Q: The target is a 5'-3'-deoxyribonucleotidase from Bacteroidota, with this sequence: MTLFVDMDEVLAETYLRHIELYNQDFGENLTVEECKGKEVWQVVPKERQKSIQNHANTIGFFRDLKPVKDSQEVMRELCDRYEVYIASAAMQFPYSLKEKSDWLDEHFPFIHWRKRILCGDKYILRGDVLIDDRSYNLEPFDGSTILFTSPHNIFQNGFERANNWQEIAEKLL

The starting binder is this minibinder: QRLEGLTVTVLEFSQGTVFIFANFKVDGQYKNVAMPLPPDASDEEKEAKRKEFMEMSAEELLKLAEKYNQ

The predicted pose of the binder on its target:
């Protein structure tokens, strides 16, 4: 069985990093509750929105991300049972390529480089399961899908969900 | 209204934000509720609220969704 696992918001806490940098840059105390159901940039004043949208072009943004709780332990167990690939739409932000590679070397060293897909479109991937936080990646996938819960998608319906890595383990292990 | 497949999770984020997050189906359609808890809620309070949600009817859950999913 072949699994595809997204990086942003599934393995790495990208959403929370946007909030953290916004609060540091503007002296604010923005919370996840205030952002829920939206992108972080959608809840701030218009003049600040481009600053948040540009975080992904900032050196260190991807390199310094925290892993999602329990993701490393569960991913290791999944690799013992299945063919596991990381699938990240990294070409959207070309400066991210080296940082994402280094980040995976640090946090997921057991994922062989042949199993790391840094791409644009994911819809051409053929496999059995896709774990992703974005409906636009799940909708065209020709296998089983799991929507991984992130603050931006908390109100999204129509997909089987996993709210954390323990729920992934219950489904797949 | 027919309730199916209710799961309730204490959804925690590293900034200390906590939701009681319910996922269920009503008449074949997926629905959810994300109700915030105070940041100082104890583990006992979180579990008690999770259990309270597990006992709710479809009508009660849909009412909470209207209130909190804004």
């Amino acid at each position: 069985m072949t699994l595809f696992v997204d990086m942003d918001e599934v393995l790495a806490e990208t959403y929370l990093r946007h909030i953290e940098l916004y609060n540091q840059d503007f002296g604010e105390n923005l919370t996840v509750e205030e952002c829920k159901g939206k992108e972080v940039w959608q809840v701030v004043p218009k003049e600040r929105q481009k600053s948040i949208q540009n975080h992904a072009n900032t050196i260190g943004f991807f390199r310094d991300l925290k892993p999602v709780k329990d993701s490393q332990e569960v991913m290791r167990e999944l690799c013992d049972r299945y063919e596991v690939y990381i699938a990240s739409a990294a070409m959207q932000f070309p400066y991210s390529l080296k940082e994402k590679s280094d980040w995976l070397d640090e946090h997921f060293p057991f994922i062989h480089w042949r199993k790391r897909i840094l791409c644009g479109d994911k819809y051409i991937l053929r496999g059995d399961v896709l774990i992703d936080d974005r409906s636009y990646n799940l909708e065209p996938f020709d296998g089983s899908t799991i929507l991984f819960t992130s603050p931006h998608n908390i109100f999204q319906n129509g997909f089987e969900r996993a709210n954390n890595w323990q729920e992934i383990a219950e489904k797949l292990l | 209204q027919r309730l199916e497949g209710l799961t309730v999770t204490v959804l925690e984020f590293s900034q200390g934000t906590v939701f009681i997050f319910a996922n269920f189906k009503v008449d074949g359609q997926y629905k959810n509720v994300a109700m915030p808890l105070p940041p100082d809620a104890s583990d006992e309070e979180k579990e008690a609220k999770r259990k309270e949600f597990m006992e709710m009817s479809a009508e009660e859950l849909l009412k909470l969704a209207e209130k909190y999913n804004q």

A: All structures and binding effects discussed here are computed, not measured.

Q: What does T17→N do? The binder's T17, on its second strand, rests against target V32.

A: It is predicted to impair binding severely, and no reliable pose emerges. Threonine's branched side chain favors strands and offers a methyl group to valine, so the more polar asparagine probably sacrifices both advantages.

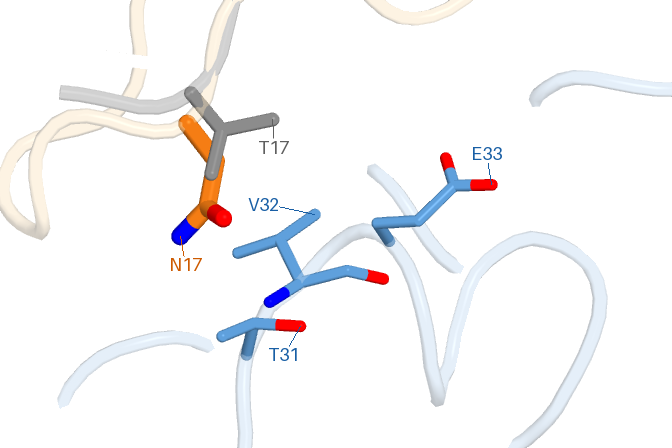
T17→N near target T31, V32 and E33, with the old side chain gray, the new one orange and target residues blue. Only one of the repeated predictions is pictured each time, with dashes for its possible hydrogen bonds; the description keeps to bonds found in a majority of the models.

Q: What about A34→M? This third-strand alanine touches target I154.

A: That mutant ranks worse. Methionine keeps I154 and reaches target K36, with a backbone hydrogen bond there, but binder F19 loses its own contact with K36. The longer side chain may crowd its neighbor.

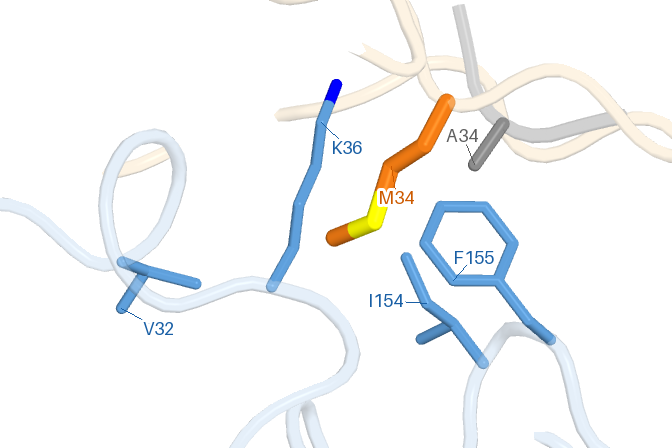
A34→M beside target K36, I154 and F155.

Q: And Q15→L/F21→K? Loop residue Q15 meets target L16, while F21, on the second strand, lies against target I154, R161 and N163.

A: The pair is computed to be highly unfavorable, leaving the binder's placement uncertain. Lysine removes an aromatic face and brings positive charge near R161, a plausible cause, though the swaps are not separated.

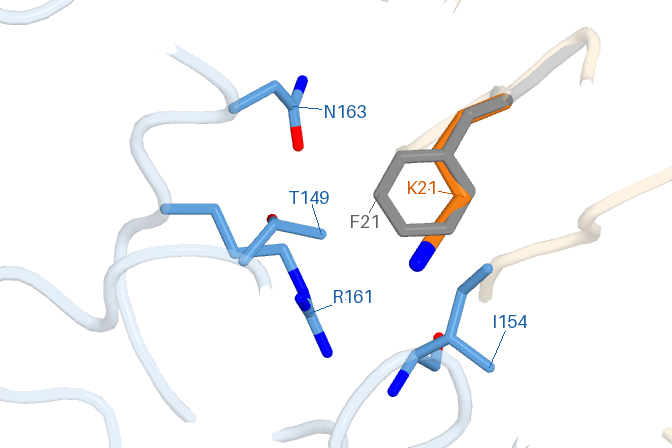
F21→K with target T149, I154, R161 and N163.

Q: How does F19→Y/F21→K/N32→V fare? Besides F21, it changes F19, which spans target V32, E33, K36 and I154, and binder N32, which touches target F155 and hydrogen-bonds to N157.

A: It ranks far worse, without a dependable pose. Both central phenylalanines become more polar, which may weaken the packing around I154, but no single swap can be blamed.

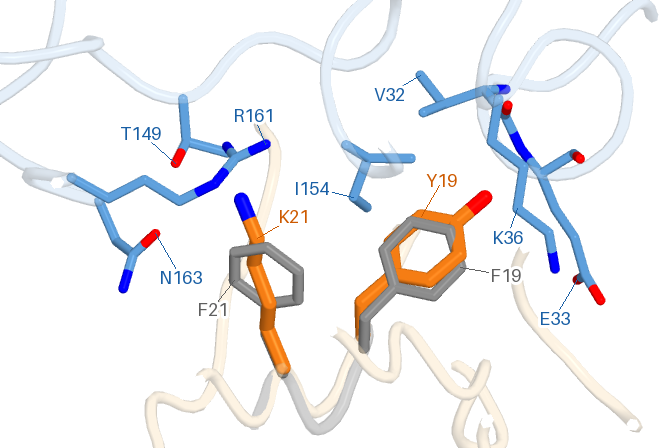
F19→Y/F21→K near target V32, K36, I154 and R161.

Q: What if those two rings, which share target I154, undergo F19→P/F21→K?

A: The swaps are predicted to destabilize the complex greatly, and no trustworthy arrangement is found. Beyond the loss of both rings, proline lacks a backbone amide hydrogen and could disrupt the binder's sheet.

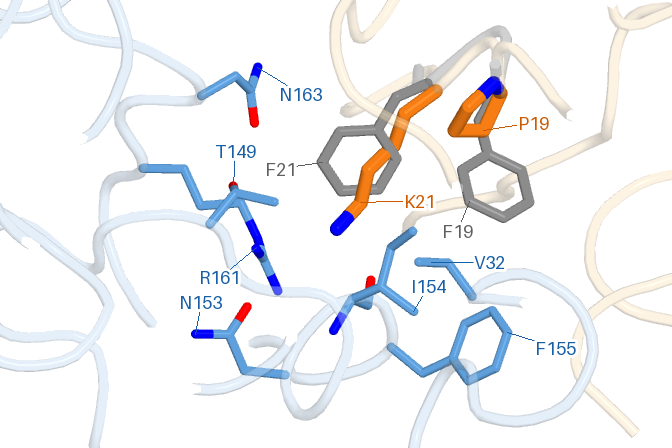
F19→P/F21→K near target V32, I154 and R161.

Q: Take F13→V/F19→V/Y68→M. Along with F19, it replaces first-strand F13, which contacts target V32 and P151, and helical Y68, which has a backbone hydrogen bond with target K36.

A: Predicted binding is sharply diminished, and the pose is unresolved. Valine suits a strand, but may be too short to cover the surface those rings reach.

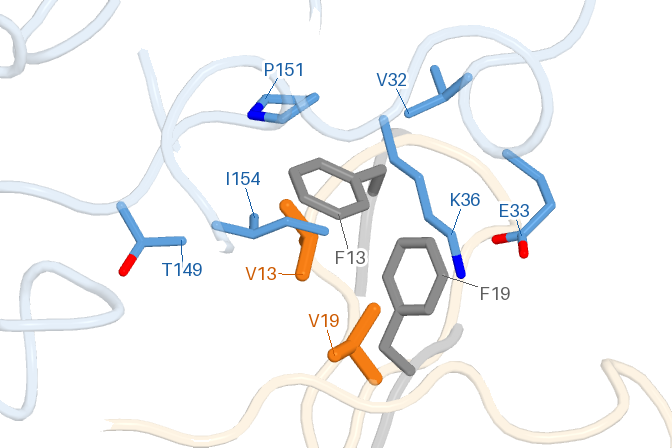
F13→V/F19→V with target V32, K36, P151 and I154.

Q: What of T9→L/P36→L/N69→F? Binder T9 hydrogen-bonds to target N163 and E167, P36 touches target E33, and N69 touches target F155.

A: This mutant ranks much worse and has no convincing pose. Leucine cannot reproduce the hydrogen bonds of T9's hydroxyl, which may matter, although the other swaps could contribute.

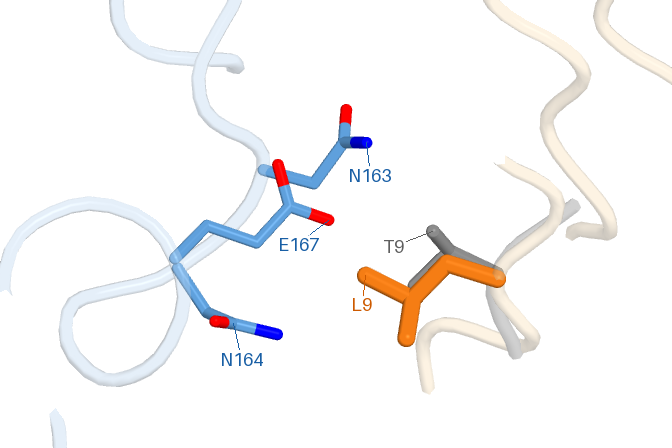
T9→L beside target N163, N164 and E167.

Q: How about T7→K/N32→T? First-strand T7 has no consistent contact, and third-strand N32 engages target F155 and N157.

A: Together they are predicted to improve binding greatly, and this mutant replaces the starting design as the reference. K7 lies along target E167 and forms a salt bridge with E170. T32 keeps F155 and has a backbone hydrogen bond with N157. Binder T17, F21 and N23 pick up target E33, T149 and R161 respectively, while S14 loses its hydrogen bond to E13. Charge pairing with the acidic helix and threonine's strand preference could both help.

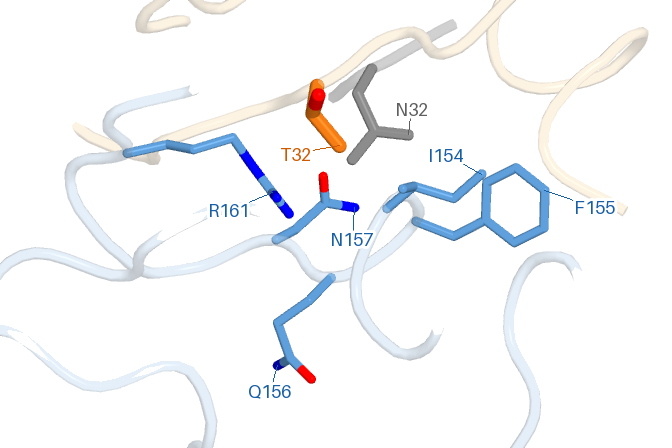
N32→T near target I154, F155 and N157.

Q: What happens with F13→Y/Q15→L/P36→G? At the start, these residues touch target V32 and P151, L16, and E33, respectively.

A: It ranks about level, so the reference stays. Y13 adds target L16, L15 moves to I19 and E20, and G36 only grazes E33. Binder T17 and T32 gain hydrogen bonds to the target backbone, but N23 loses R161 and T32 loses F155. Gains and losses may cancel.

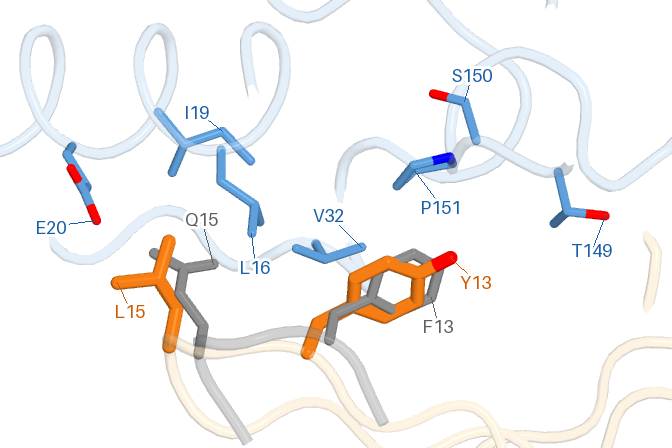
F13→Y/Q15→L with target L16, I19, E20, V32 and P151.

Q: And R2→K/F13→Y/Q15→D? Binder R2 makes no lasting contact, while F13 sits on target V32 and P151, and Q15 begins near L16.

A: The combination is computed to be favorable and becomes the reference. K2 stays clear of the target, and Y13 again adds L16. D15 settles against target T31 and V32, hydrogen-bonding to V32's backbone. Binder T17 bonds to E33's backbone, though P36 loses E33. Since Y13 also appears in the neutral mutant, a short aspartate anchoring the loop is an attractive explanation, but it is not isolated.

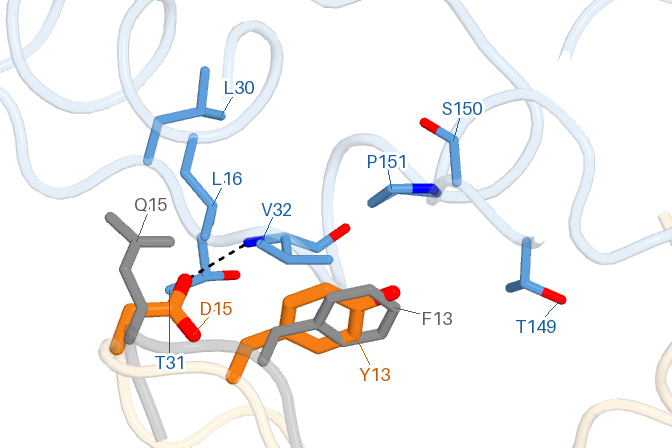
F13→Y/Q15→D near target L16, T31, V32 and P151.

Q: What does F19→K/F21→Y do? F19 now contacts target E33, K36 and I154, and F21 contacts T149, I154 and N163.

A: A large loss of binding is predicted, with no settled pose. Lysine might pair with E33, but it would also approach K36 and give I154 less nonpolar cover. Tyrosine's hydroxyl may fit poorly too.

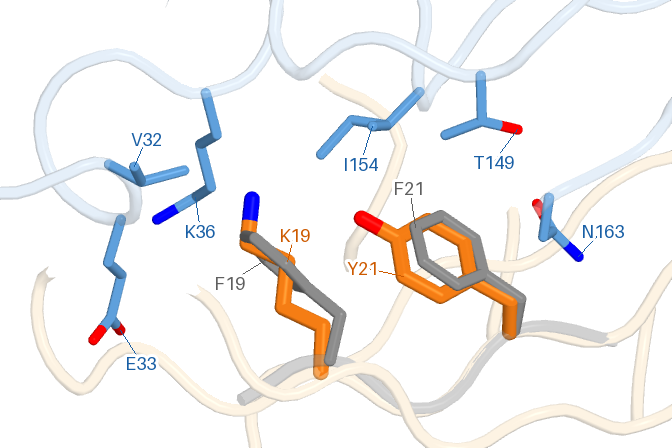
F19→K/F21→Y among target E33, K36, T149 and I154.

Q: What about K31→S? This third-strand lysine only brushes target N157.

A: It ranks far worse. Serine brushes N157 too, but neighboring binder Y30 loses its backbone pairing with target G158 and its contact with F159, and N23 loses R161. Gains elsewhere, including a salt bridge from K7 to target E167, do not compensate. The direct contact explains little; lysine may help hold the strand in position.

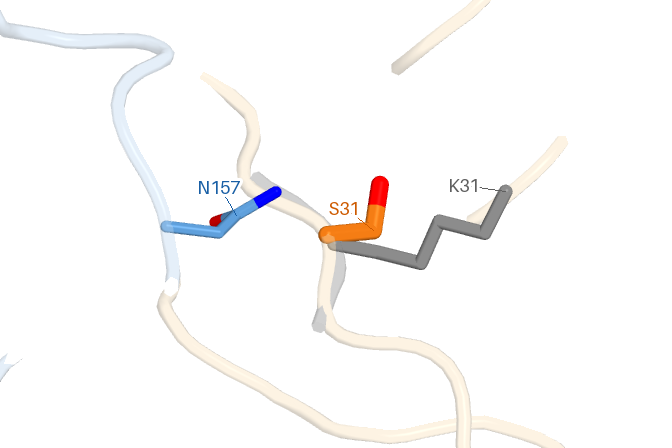
K31→S beside target N157.

Q: How does L11→A/F19→H fare? First-strand L11 makes only faint contact with target T149 and N163, and F19 lies across E33, K36 and I154.

A: The pair is predicted to destabilize the complex severely, giving no credible pose. Histidine is smaller and more polar than phenylalanine and may cover I154 poorly, though alanine could share the blame.

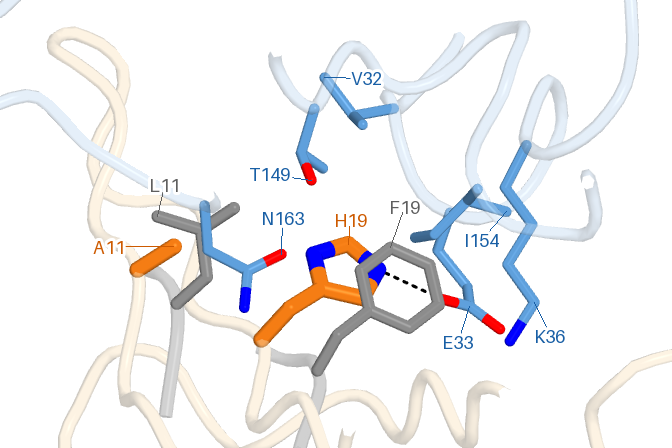
L11→A/F19→H near target K36, T149, I154 and N163.

Q: And L11→N, at that same leucine skimming target T149 and N163?

A: This swap is predicted to boost binding, and it is carried into the reference. N11 hydrogen-bonds to target N164 and the backbone of N163. Binder T9 adds packing against E167 and P36 regains E33, while Y13 loses L16. An amide apparently suits this polar patch better than a loosely packed leucine.

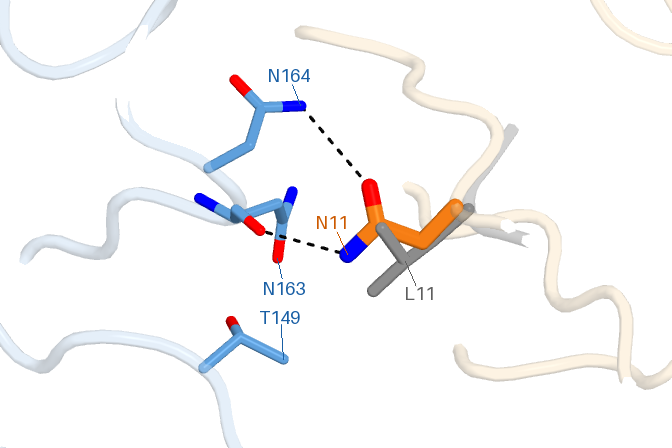
L11→N with target T149, N163 and N164.

Q: What about N23→D/A34→L? Second-strand N23 touches target R161 and hydrogen-bonds to N163, and A34 nestles against I154 and F155.

A: The result is computed to be strongly unfavorable. D23 keeps the N163 bond but puts negative charge near target E167. L34 contacts K36 and I154 but not F155, and binder F19 loses I154, T32 loses F155, and T17 loses its bond to E33. Charge repulsion and crowding, as suspected with methionine at 34, may both contribute.

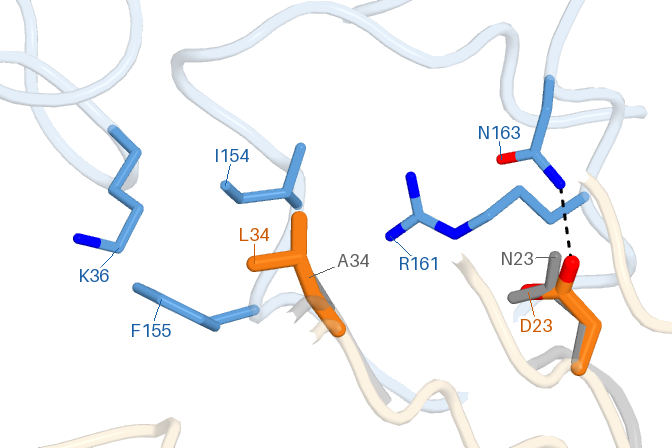
N23→D/A34→L near target K36, I154, R161 and N163.

Q: Which design is best overall?

A: The reference carrying R2→K/T7→K/L11→N/F13→Y/Q15→D/N32→T ranks far better than the start and has a confidently predicted interface. Its sequence is: QKLEGLKVTVNEYSDGTVFIFANFKVDGQYKTVAMPLPPDASDEEKEAKRKEFMEMSAEELLKLAEKYNQ

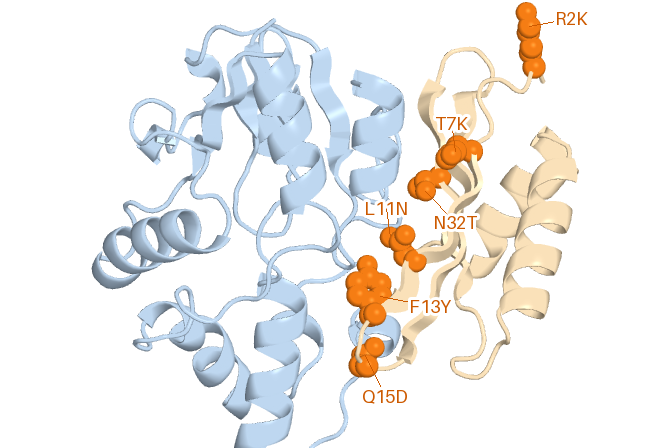
The final complex, with the target pale blue, the binder pale orange and side chains that differ from the start as orange spheres.

Q: What does this target want from a binder?

A: The predictions favor a sheet with a nonpolar center and polar edges. Phenylalanines at binder 19 and 21 and a small alanine at 34 surround target I154, while an aromatic residue at 13 and threonine at 17 cover V32. Toward target N163, N164, E167 and E170, the favored set is lysine at 7, threonine at 9 and asparagines at 11 and 23. Aspartate at 15 bonds to V32's backbone, and Y30 and T32 engage the target loop from F155 to E160, apparently supported by K31.

The predictions disfavor asparagine at 17, serine at 31 and bulk at 34. Replacing either central phenylalanine, removing T9's hydroxyl or placing an acid near E167 also looks risky, though those changes appear only alongside other swaps.